A binder for this site on a family IF HAD hydrolase from Enterobacteriaceae has to satisfy two kinds of chemistry at once. Strand backbones offer hydrogen bonds that need precise alignment, while the side chains around them mix hydrophobic patches with charges that are costly to bury without a partner. Every structure and effect described here comes from comparing computed models, and none is measured.

Target sequence: MTAFPVVHARLTGYLTSTDADVWLITGSPQSLVEQVYFDTPWLPRVNVIASKMARRYGGWVLTLRCLGHEKVVQLEEKIGAPLRLYSGYSDSEQDNPLLCFCQHRWRVTPQGDLHQLE

Starting minibinder, 65 residues: MKPELVHEDEDYITYRVPEDDEEAKRELVERAKEHLGRDPPSLRLDGFILVLPKEPDFIIVVRRR

Structure prediction before any mutation:
Amino acid sequence: MTAFPVVHARLTGYLTSTDADVWLITGSPQSLVEQVYFDTPWLPRVNVIASKMARRYGGWVLTLRCLGHEKVVQLEEKIGAPLRLYSGYSDSEQDNPLLCFCQHRWRVTPQGDLHQLE
Amino acid sequence: MKPELVHEDEDYITYRVPEDDEEAKRELVERAKEHLGRDPPSLRLDGFILVLPKEPDFIIVVRRR
């Protein structure tokens, strides 16, 4: 199980709701997210936006760095602007640009606890 | 034997291991586990390259319609 067990419990509630959709947005490469969580029951029901890599010049390069404000840009491309989000759960202050669009904001600790942000 | 650091910038670090170096592959998996905070059931290195953000970076948002 992930380091976000409390978030997982809350995701289950939203995933059974007909009026909500859930997005996971990460700076990790897409393939890494898929390989780490391939056996996680909730992942197929979550919309994922991740960093992208492409094969260039005989190697791999990042073609999208999904960090900070870029998370806002990428989500807006998928669901339109302006963003109106119900809640956000983040383990990093780097995500504050996206969290600012959430009515209810939560910090996830390394131990998996949730602390509401003002 | 150790994973080779092939690139590092402000936000990302990239490691590579030789295809035939199982010990280096295991070490790279351990770095990925520490970074992601879990033991993945199967972690495959994409071309024996691991690209990690320097800080764990994971946000979930919920939209209600």
């Amino acid at each position: 199980m992930t380091a976000f067990p409390v978030v997982h419990a809350r995701l289950t509630g939203y995933l059974t709701s007909t009026d909500a959709d859930v997005w996971l947005i990460t700076g990790s490469p897409q393939s890494l997210v898929e390989q780490v969580y391939f056996d996680t029951p909730w992942l197929p029901r979550v919309n994922v936006i991740a960093s992208k890599m492409a094969r260039r010049y005989g190697g791999w390069v990042l073609t999208l760095r999904c960090l900070g404000h870029e998370k806002v840009v990428q989500l807006e491309e998928k669901i339109g602007a302006p963003l109106r989000l119900y809640s956000g759960y983040s383990d990093s202050e780097q995500d504050n640009p996206l969290l600012c669009f959430c009515q209810h904001r939560w910090r996830v600790t390394p131990q998996g606890d949730l602390h509401q942000l003002e | 034997m150790k994973p080779e650091l092939v690139h590092e910038d402000e936000d990302y670090i990239t490691y590579r291991v030789p295809e035939d170096d199982e010990e280096a592959k295991r070490e790279l998996v351990e770095r990925a586990k520490e970074h992601l905070g879990r033991d993945p059931p199967s972690l495959r290195l994409d071309g024996f390259i691991l690209v990690l953000p320097k800080e764990p970076d994971f946000i979930i948002v919920v939209r209600r319609r």

Each round makes several substitutions together in the reference, the best design so far, so no single one can be given sole credit or blame. Residues belong to the binder unless marked as the target's.

Round 1 combines Gly37Phe, Glu55Tyr and Ile60Gln, and predicted binding is reduced. The model cannot place this variant confidently, so its contacts are unknown. In the reference, the two loop positions contribute little, whereas Ile60, in the binder's fourth strand, rests against target Leu11 and Leu24. A polar amide may suit those hydrophobic neighbours poorly. The starting design remains the reference.

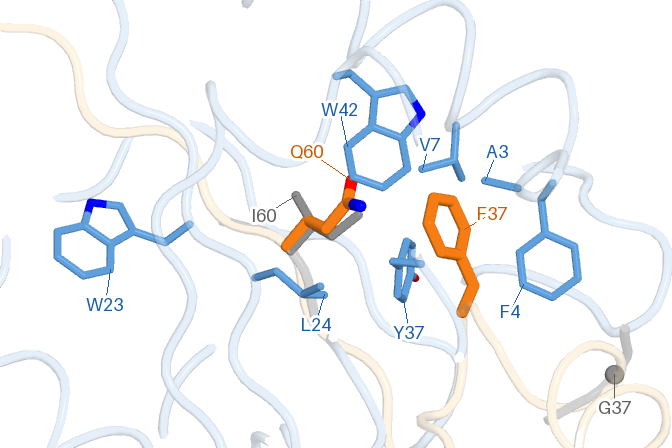
Ile60Gln and Gly37Phe near target Phe4, Leu24 and Tyr37, with old side chains gray, new ones orange and target residues blue. Dashes in these pictures mark polar contacts in a single prediction; some don't hold up in repeat predictions, and the text doesn't count them.

Round 2, with Pro41Glu, Glu55Asp and Ile60Ala, gives a poorer predicted binder, again without a reliable placement. Alanine may be too short to reach the same leucines. Pro41 lies in a loop against target Phe38 and Asp39, where glutamate could meet a like charge.

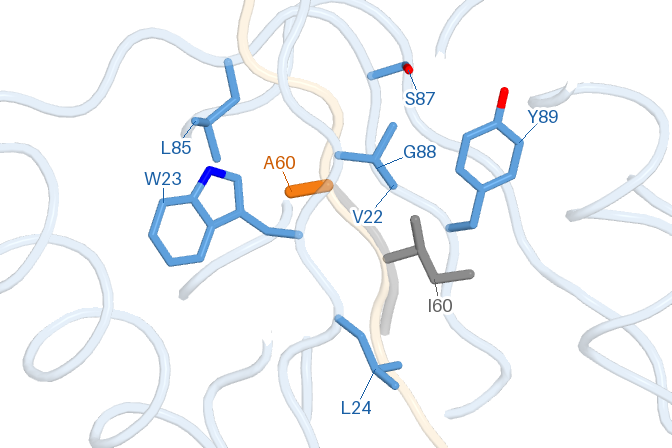
Ile60Ala among target Trp23, Leu24 and Tyr89.

In round 3, Tyr12His, Phe58Leu and Arg65Tyr are predicted to impair binding. The complex is too uncertain to read, but the original contacts show what is at risk. Tyr12, in the second strand, hydrogen-bonds to target Ser51 and the backbone of target Gly27, and histidine may fall short of both. Phe58 contacts target Phe4 and Leu24, while the terminal Arg65 forms a salt bridge with target Asp21 that tyrosine cannot supply.

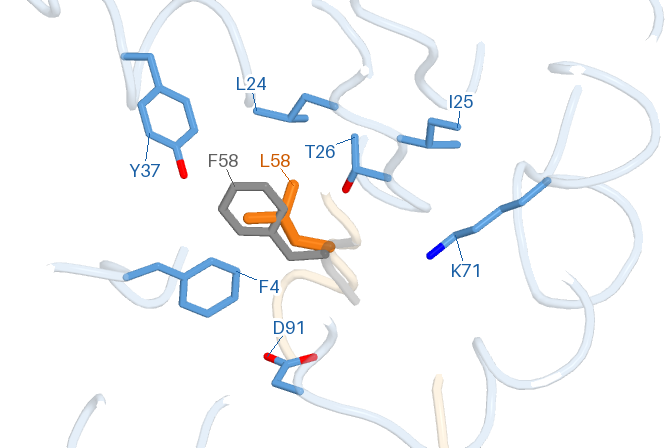
Phe58Leu near target Phe4, Leu24 and Asp91.

Round 4 introduces Tyr12Glu, Ser42Trp and Val62Ile. Predicted binding is reduced, and no dependable arrangement emerges. Glutamate removes the ring that lies against target Leu62, Arg65 and Leu67, a plausible cost. Ser42 only grazes the target, while Val62 sits against target Tyr14, where extra bulk might disturb the strand.

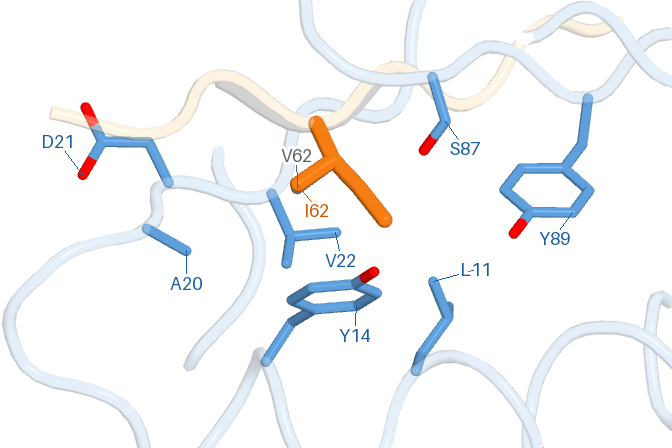
Val62Ile near target Tyr14, Val22 and Ser87.

Round 5 tries Pro40Val, Pro41Leu and Ile59Pro, yielding a poorer predicted binder whose position is unresolved. The loop prolines originally cover target Val36, Phe38 and Asp39. The clearest suspect, though, is position 59, whose backbone pairs with target Ile25: proline lacks an amide hydrogen and fits badly within a paired strand.

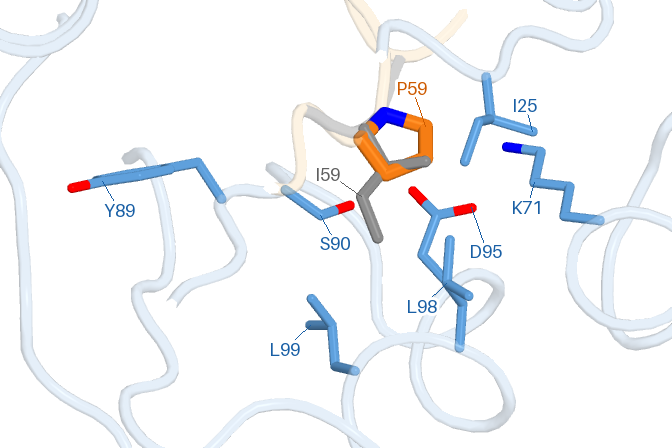
Ile59Pro near target Ile25, Asp95 and Leu98.

With Asp9Lys, Pro53Lys, Val61Met and Arg63Asp in round 6, predicted binding is greatly reduced. No trustworthy complex results, but two charge reversals suggest a cause. Asp9 normally pairs with target Arg65, and Arg63 with target Asp21, so both attractions could become repulsions. The other substitutions alter packing against target Ser28 and around target Trp23.

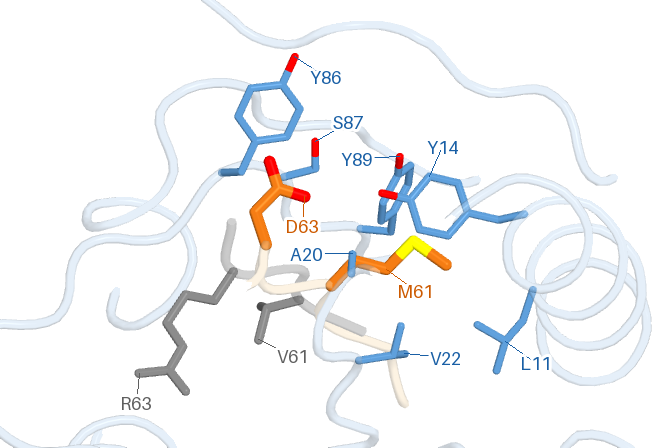
Val61Met and Arg63Asp, with target Tyr14, Val22 and Tyr86.

Round 7 brings Arg44Asp, Phe58Gly and Ile59Ala, and predicted binding is improved. Asp44 keeps the backbone hydrogen bond to target Gln35. Gly58 gives up the ring's packing and merely brushes its surroundings. Ala59 loses most of isoleucine's contacts but still touches target Asp95 and preserves the pairing with target Ile25. Nearby, Pro53 and Asp57 gain contacts with target Gly27 and Leu67, respectively. Smaller side chains may let the strand's entrance settle more comfortably. This design becomes the reference.

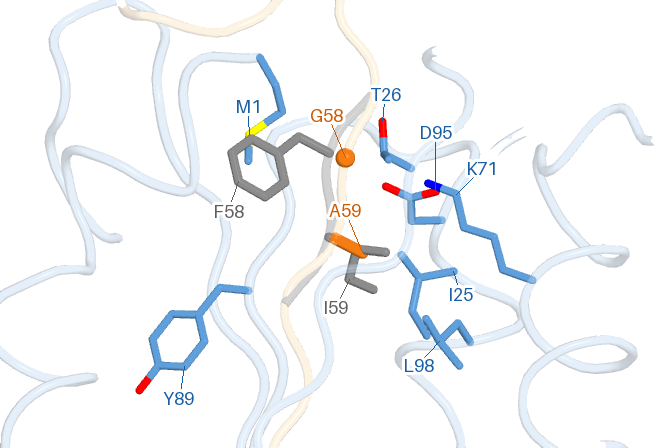
Ile59Ala and Phe58Gly near target Ile25, Thr26 and Asp95.

The substitutions of round 8, Pro41Ser, Asp57Gln and Arg64Met, are predicted to impair binding. Gln57, in the loop before the fourth strand, gains a hydrogen bond to target Gln94 and escapes the like charge of target Asp95, but forfeits the salt bridge with target Lys71. Met64 loses another, with target Asp19, and Ser41 retains little of proline's packing. The new contacts apparently do not repay these losses.

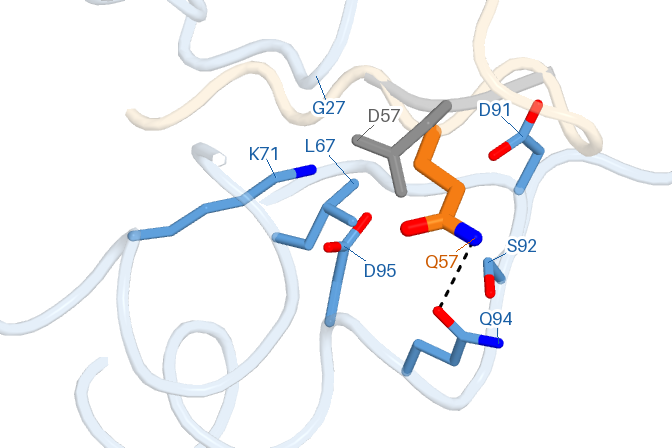
Asp57Gln near target Lys71, Gln94 and Asp95.

Round 9 makes Leu36Phe, Pro41Thr and Ile49Thr, and the result is a poorer predicted binder. Phe36, on the helix, adds target Met1 and Ser28 to its neighbours but loses a backbone hydrogen bond to target Tyr37. Thr41 largely lets go of target Val36 and Phe38, and Thr49 offers target Trp60 less hydrophobic surface. Those two polar replacements may be the liability.

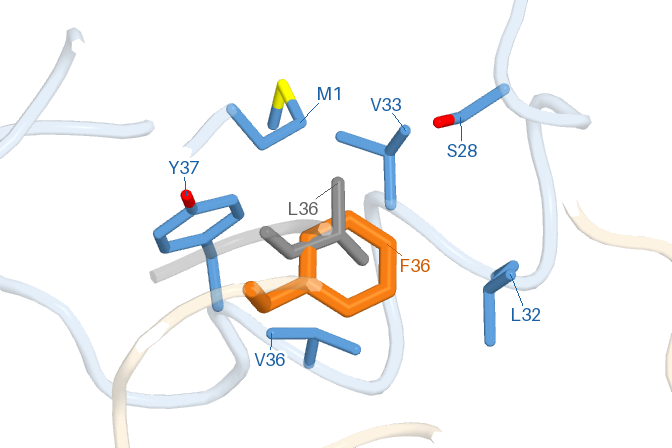
Leu36Phe near target Ser28, Leu32 and Val36.

In round 10, Tyr12Phe, Asp57Phe and Arg63Gln are predicted to impair binding severely. Phe12 keeps most of its packing but, lacking a hydroxyl, loses both hydrogen bonds. Phe57 leaves target Thr26, Gly27 and Lys71 for target Ala3, Val7 and Asp91. Gln63 hydrogen-bonds to target Trp23 but cannot form the salt bridge with target Asp21. Losing three polar anchors together probably explains the size of the drop.

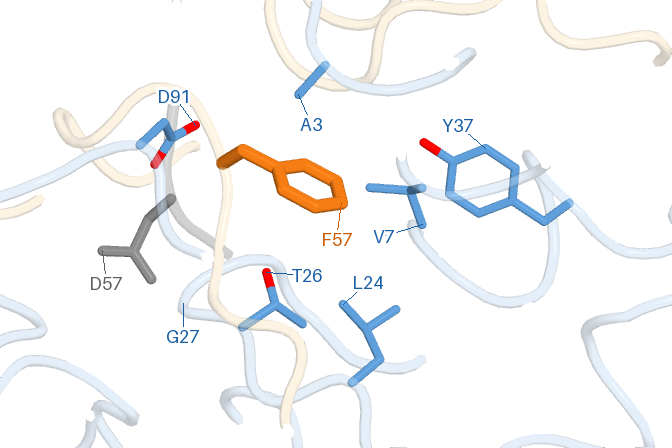
Asp57Phe near target Ala3, Val7 and Asp91.

Round 11 applies Glu30Arg, Arg38Lys, Asp46Glu and Phe48Asn, producing a better predicted binder. In its loop, Lys38 preserves the salt bridge with target Asp39 and the hydrogen bond to the backbone of target Val36, and adds contact with target Thr40. The longer Glu46 reaches target Trp60, which the reference's aspartate does not steadily touch. Positions 30 and 48 make no lasting contact before or after, so any contribution is presumably indirect. All four are carried into the new reference.

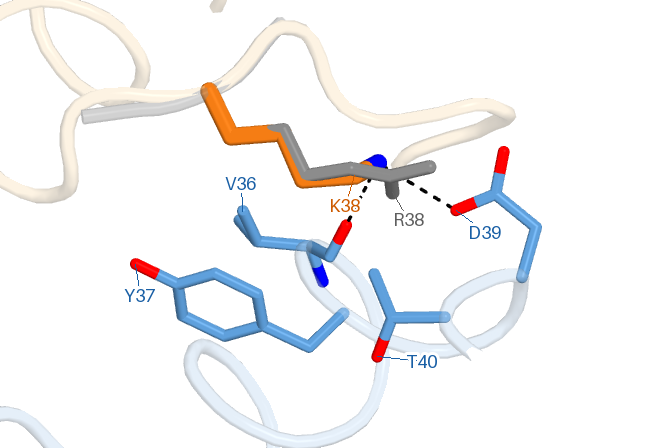
Arg38Lys beside target Val36, Tyr37, Asp39 and Thr40.

Round 12 places tyrosines through Lys38Tyr, Leu43Tyr and Val62Tyr, and predicted binding is reduced. Tyr38 trades the salt bridge with target Asp39 for a hydrogen bond. Tyr43 adds target Val36, and Tyr62 spreads onto target Ala20, Val22 and Tyr89. However, Val61 loses contact with target Trp23, and Arg65 its backbone pairing with target Asp19. A larger side chain can gain contacts while displacing its neighbours, as may happen here.

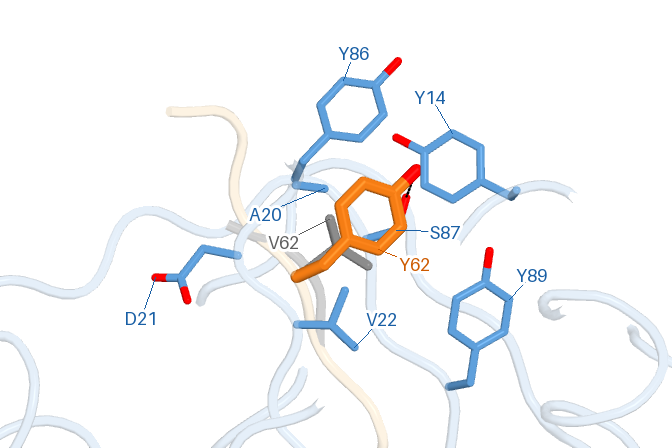
Val62Tyr among target Tyr14, Ala20, Val22 and Tyr89.

Round 13 combines Asp9Asn, Tyr12Phe, Leu43Phe and Leu50Met into a much poorer predicted binder. Neutral Asn9 loses the salt bridge with target Arg65, and Phe12 again lacks both hydrogen bonds. Phe43 drops target Gln35, while Met50 hardly reaches target Leu32. The recurrence of Phe12 in large losses suggests that the hydroxyl matters.

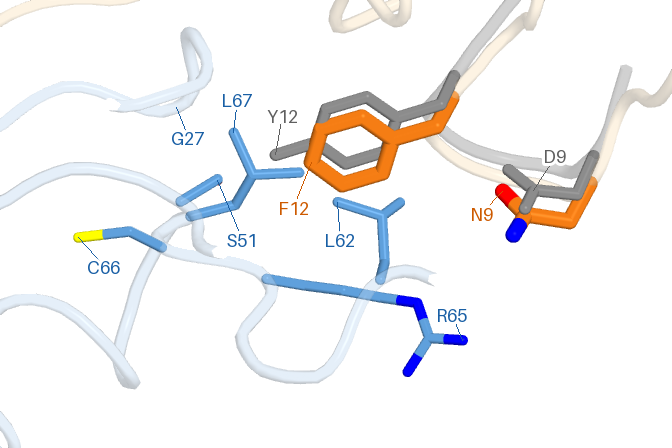
Tyr12Phe and Asp9Asn near target Gly27, Ser51 and Arg65.

For round 14, the substitutions are Ala32Val, Leu36Phe and Pro40Val, and they are predicted to improve binding. Phe36 now covers target Ser28 and Tyr37 as well as target Leu32 and Val36. Val40 keeps proline's contact with target Val36, and Val32 lightly touches the same helix. Fuller hydrophobic coverage is a plausible benefit. Phe36 and Val40 each appeared earlier in unsuccessful combinations, which shows how companions can obscure a substitution's effect. This is now the reference.

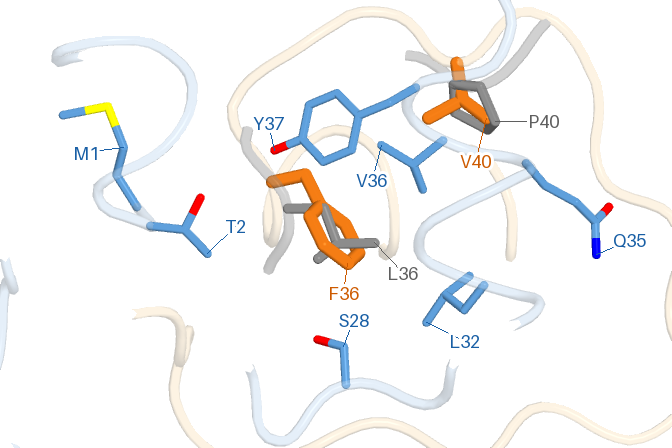
Leu36Phe and Pro40Val near target Leu32, Val36 and Tyr37.

Round 15 tests Asp9Glu, Leu50Val, Val51His and Arg63Glu, and predicted binding is sharply reduced. Glu9 retains its salt bridge, but Glu63 puts a negative charge beside target Asp21, the likeliest problem. In the third strand, Val50 no longer reaches target Leu32, and His51 gains a hydrogen bond to the backbone of target Trp60 while losing target Pro29.

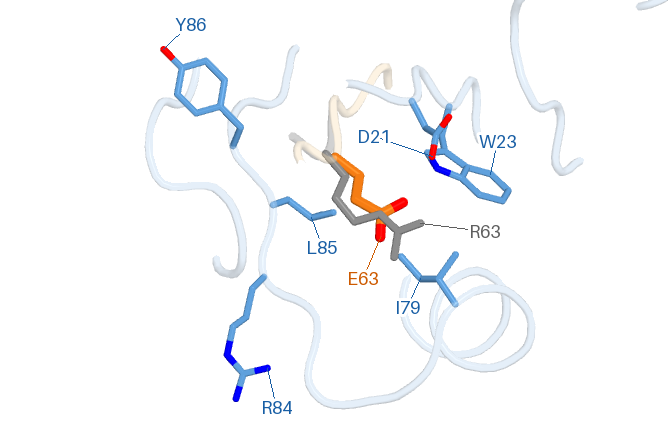
Arg63Glu near target Asp21, Ile79 and Leu85.

Leu43Met, Glu46Gln and Ile49Asn make round 16 a poorer predicted binder. Met43 still touches target Gln35, but Gln46 leaves target Trp60 and Asn49 only skims it. Uncovering that large aromatic side chain probably contributes.

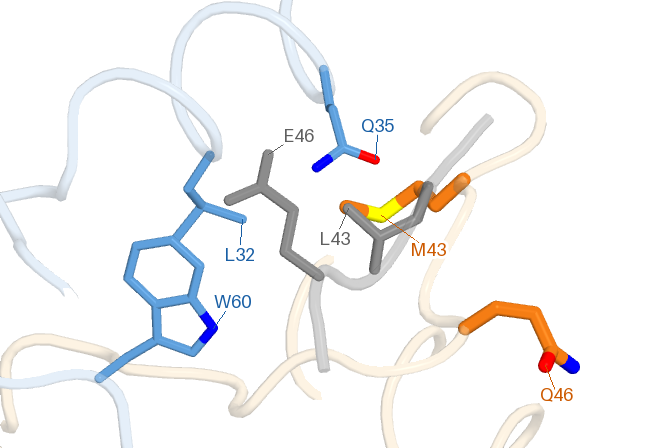
Leu43Met and Glu46Gln, with target Leu32, Gln35 and Trp60.

In round 17, Asp11Glu, Leu43Phe and Leu50Phe are predicted to impair binding. Glu11 gains a salt bridge with target Arg65, Phe43 adds target Leu32, and Phe50 keeps that same partner. Elsewhere, Lys38 loses packing with target Val36, and Pro56 with target Met1. These contacts do not clearly explain the decline.

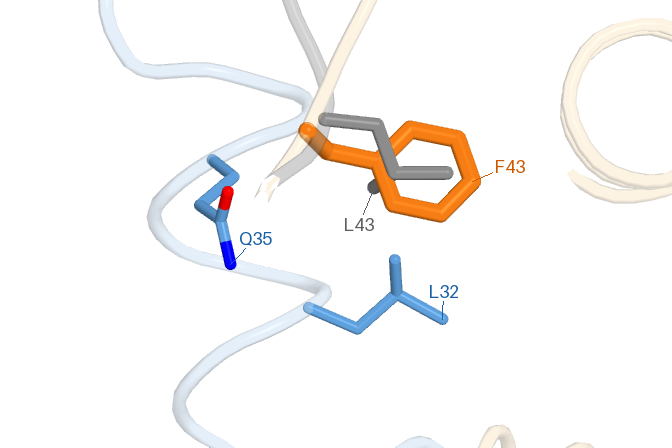
Leu43Phe beside target Leu32 and Gln35.

Round 18 introduces Val40Phe, Ile60Val and Arg64Tyr, leaving predicted binding essentially unchanged. Phe40 still meets target Val36. Val60 loses target Phe4, Val7 and Leu11 but maintains packing and backbone pairing with target Tyr89. Tyr64 replaces its salt bridge to target Asp19 with packing there and on target Ala20. These positions seem to allow some latitude, although opposing effects could cancel. The reference stays.

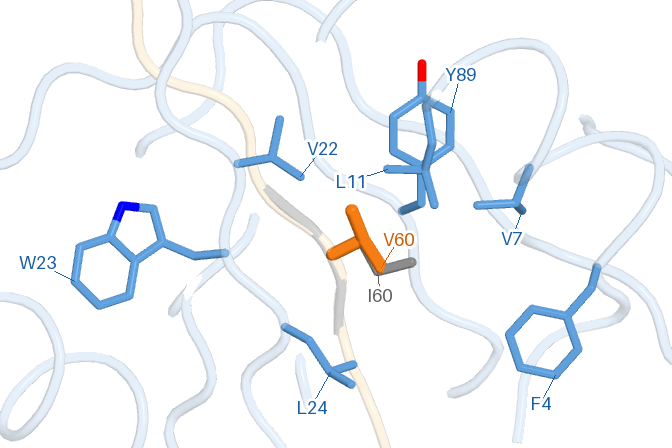
Ile60Val near target Phe4, Val7, Leu11 and Tyr89.

The best design is that of round 14, which includes the substitutions of rounds 7 and 11. It is a far better predicted binder than the start, with a confidently modelled interface.

Final sequence: MKPELVHEDEDYITYRVPEDDEEAKRELVRRVKEHFGKDVPSLDLEGNILVLPKEPDGAIVVRRR

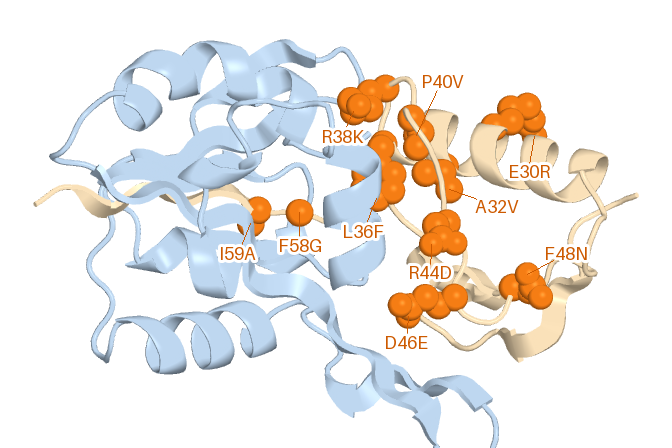
The final complex, with the target pale blue, the binder pale orange and side chains that differ from the start as orange spheres.

For this target, the predictions favor a strand at positions 59 to 63 that pairs with target Asp21, Trp23 and Ile25 on one side and target Tyr86, Ser87 and Tyr89 on the other. It does best with small residues at 58 and 59, isoleucine or valine at 60, and valines at 61 and 62. The favored polar anchors are Tyr12 with its hydroxyl, an acid at 9 for target Arg65, Asp57 for target Lys71, Lys38 for target Asp39, and Arg63 for target Asp21. Hydrophobic residues at 36, 40 and 50 cover the target's Leu32 and Val36, while Glu46 and Ile49 cover its Trp60.

The predictions argue against proline within the paired strand, neutral or acidic residues at 63, polar residues at 49 or 60, and extra bulk at 62. Pro41 and Leu43 are also best kept, since every combination that replaces either one fares worse.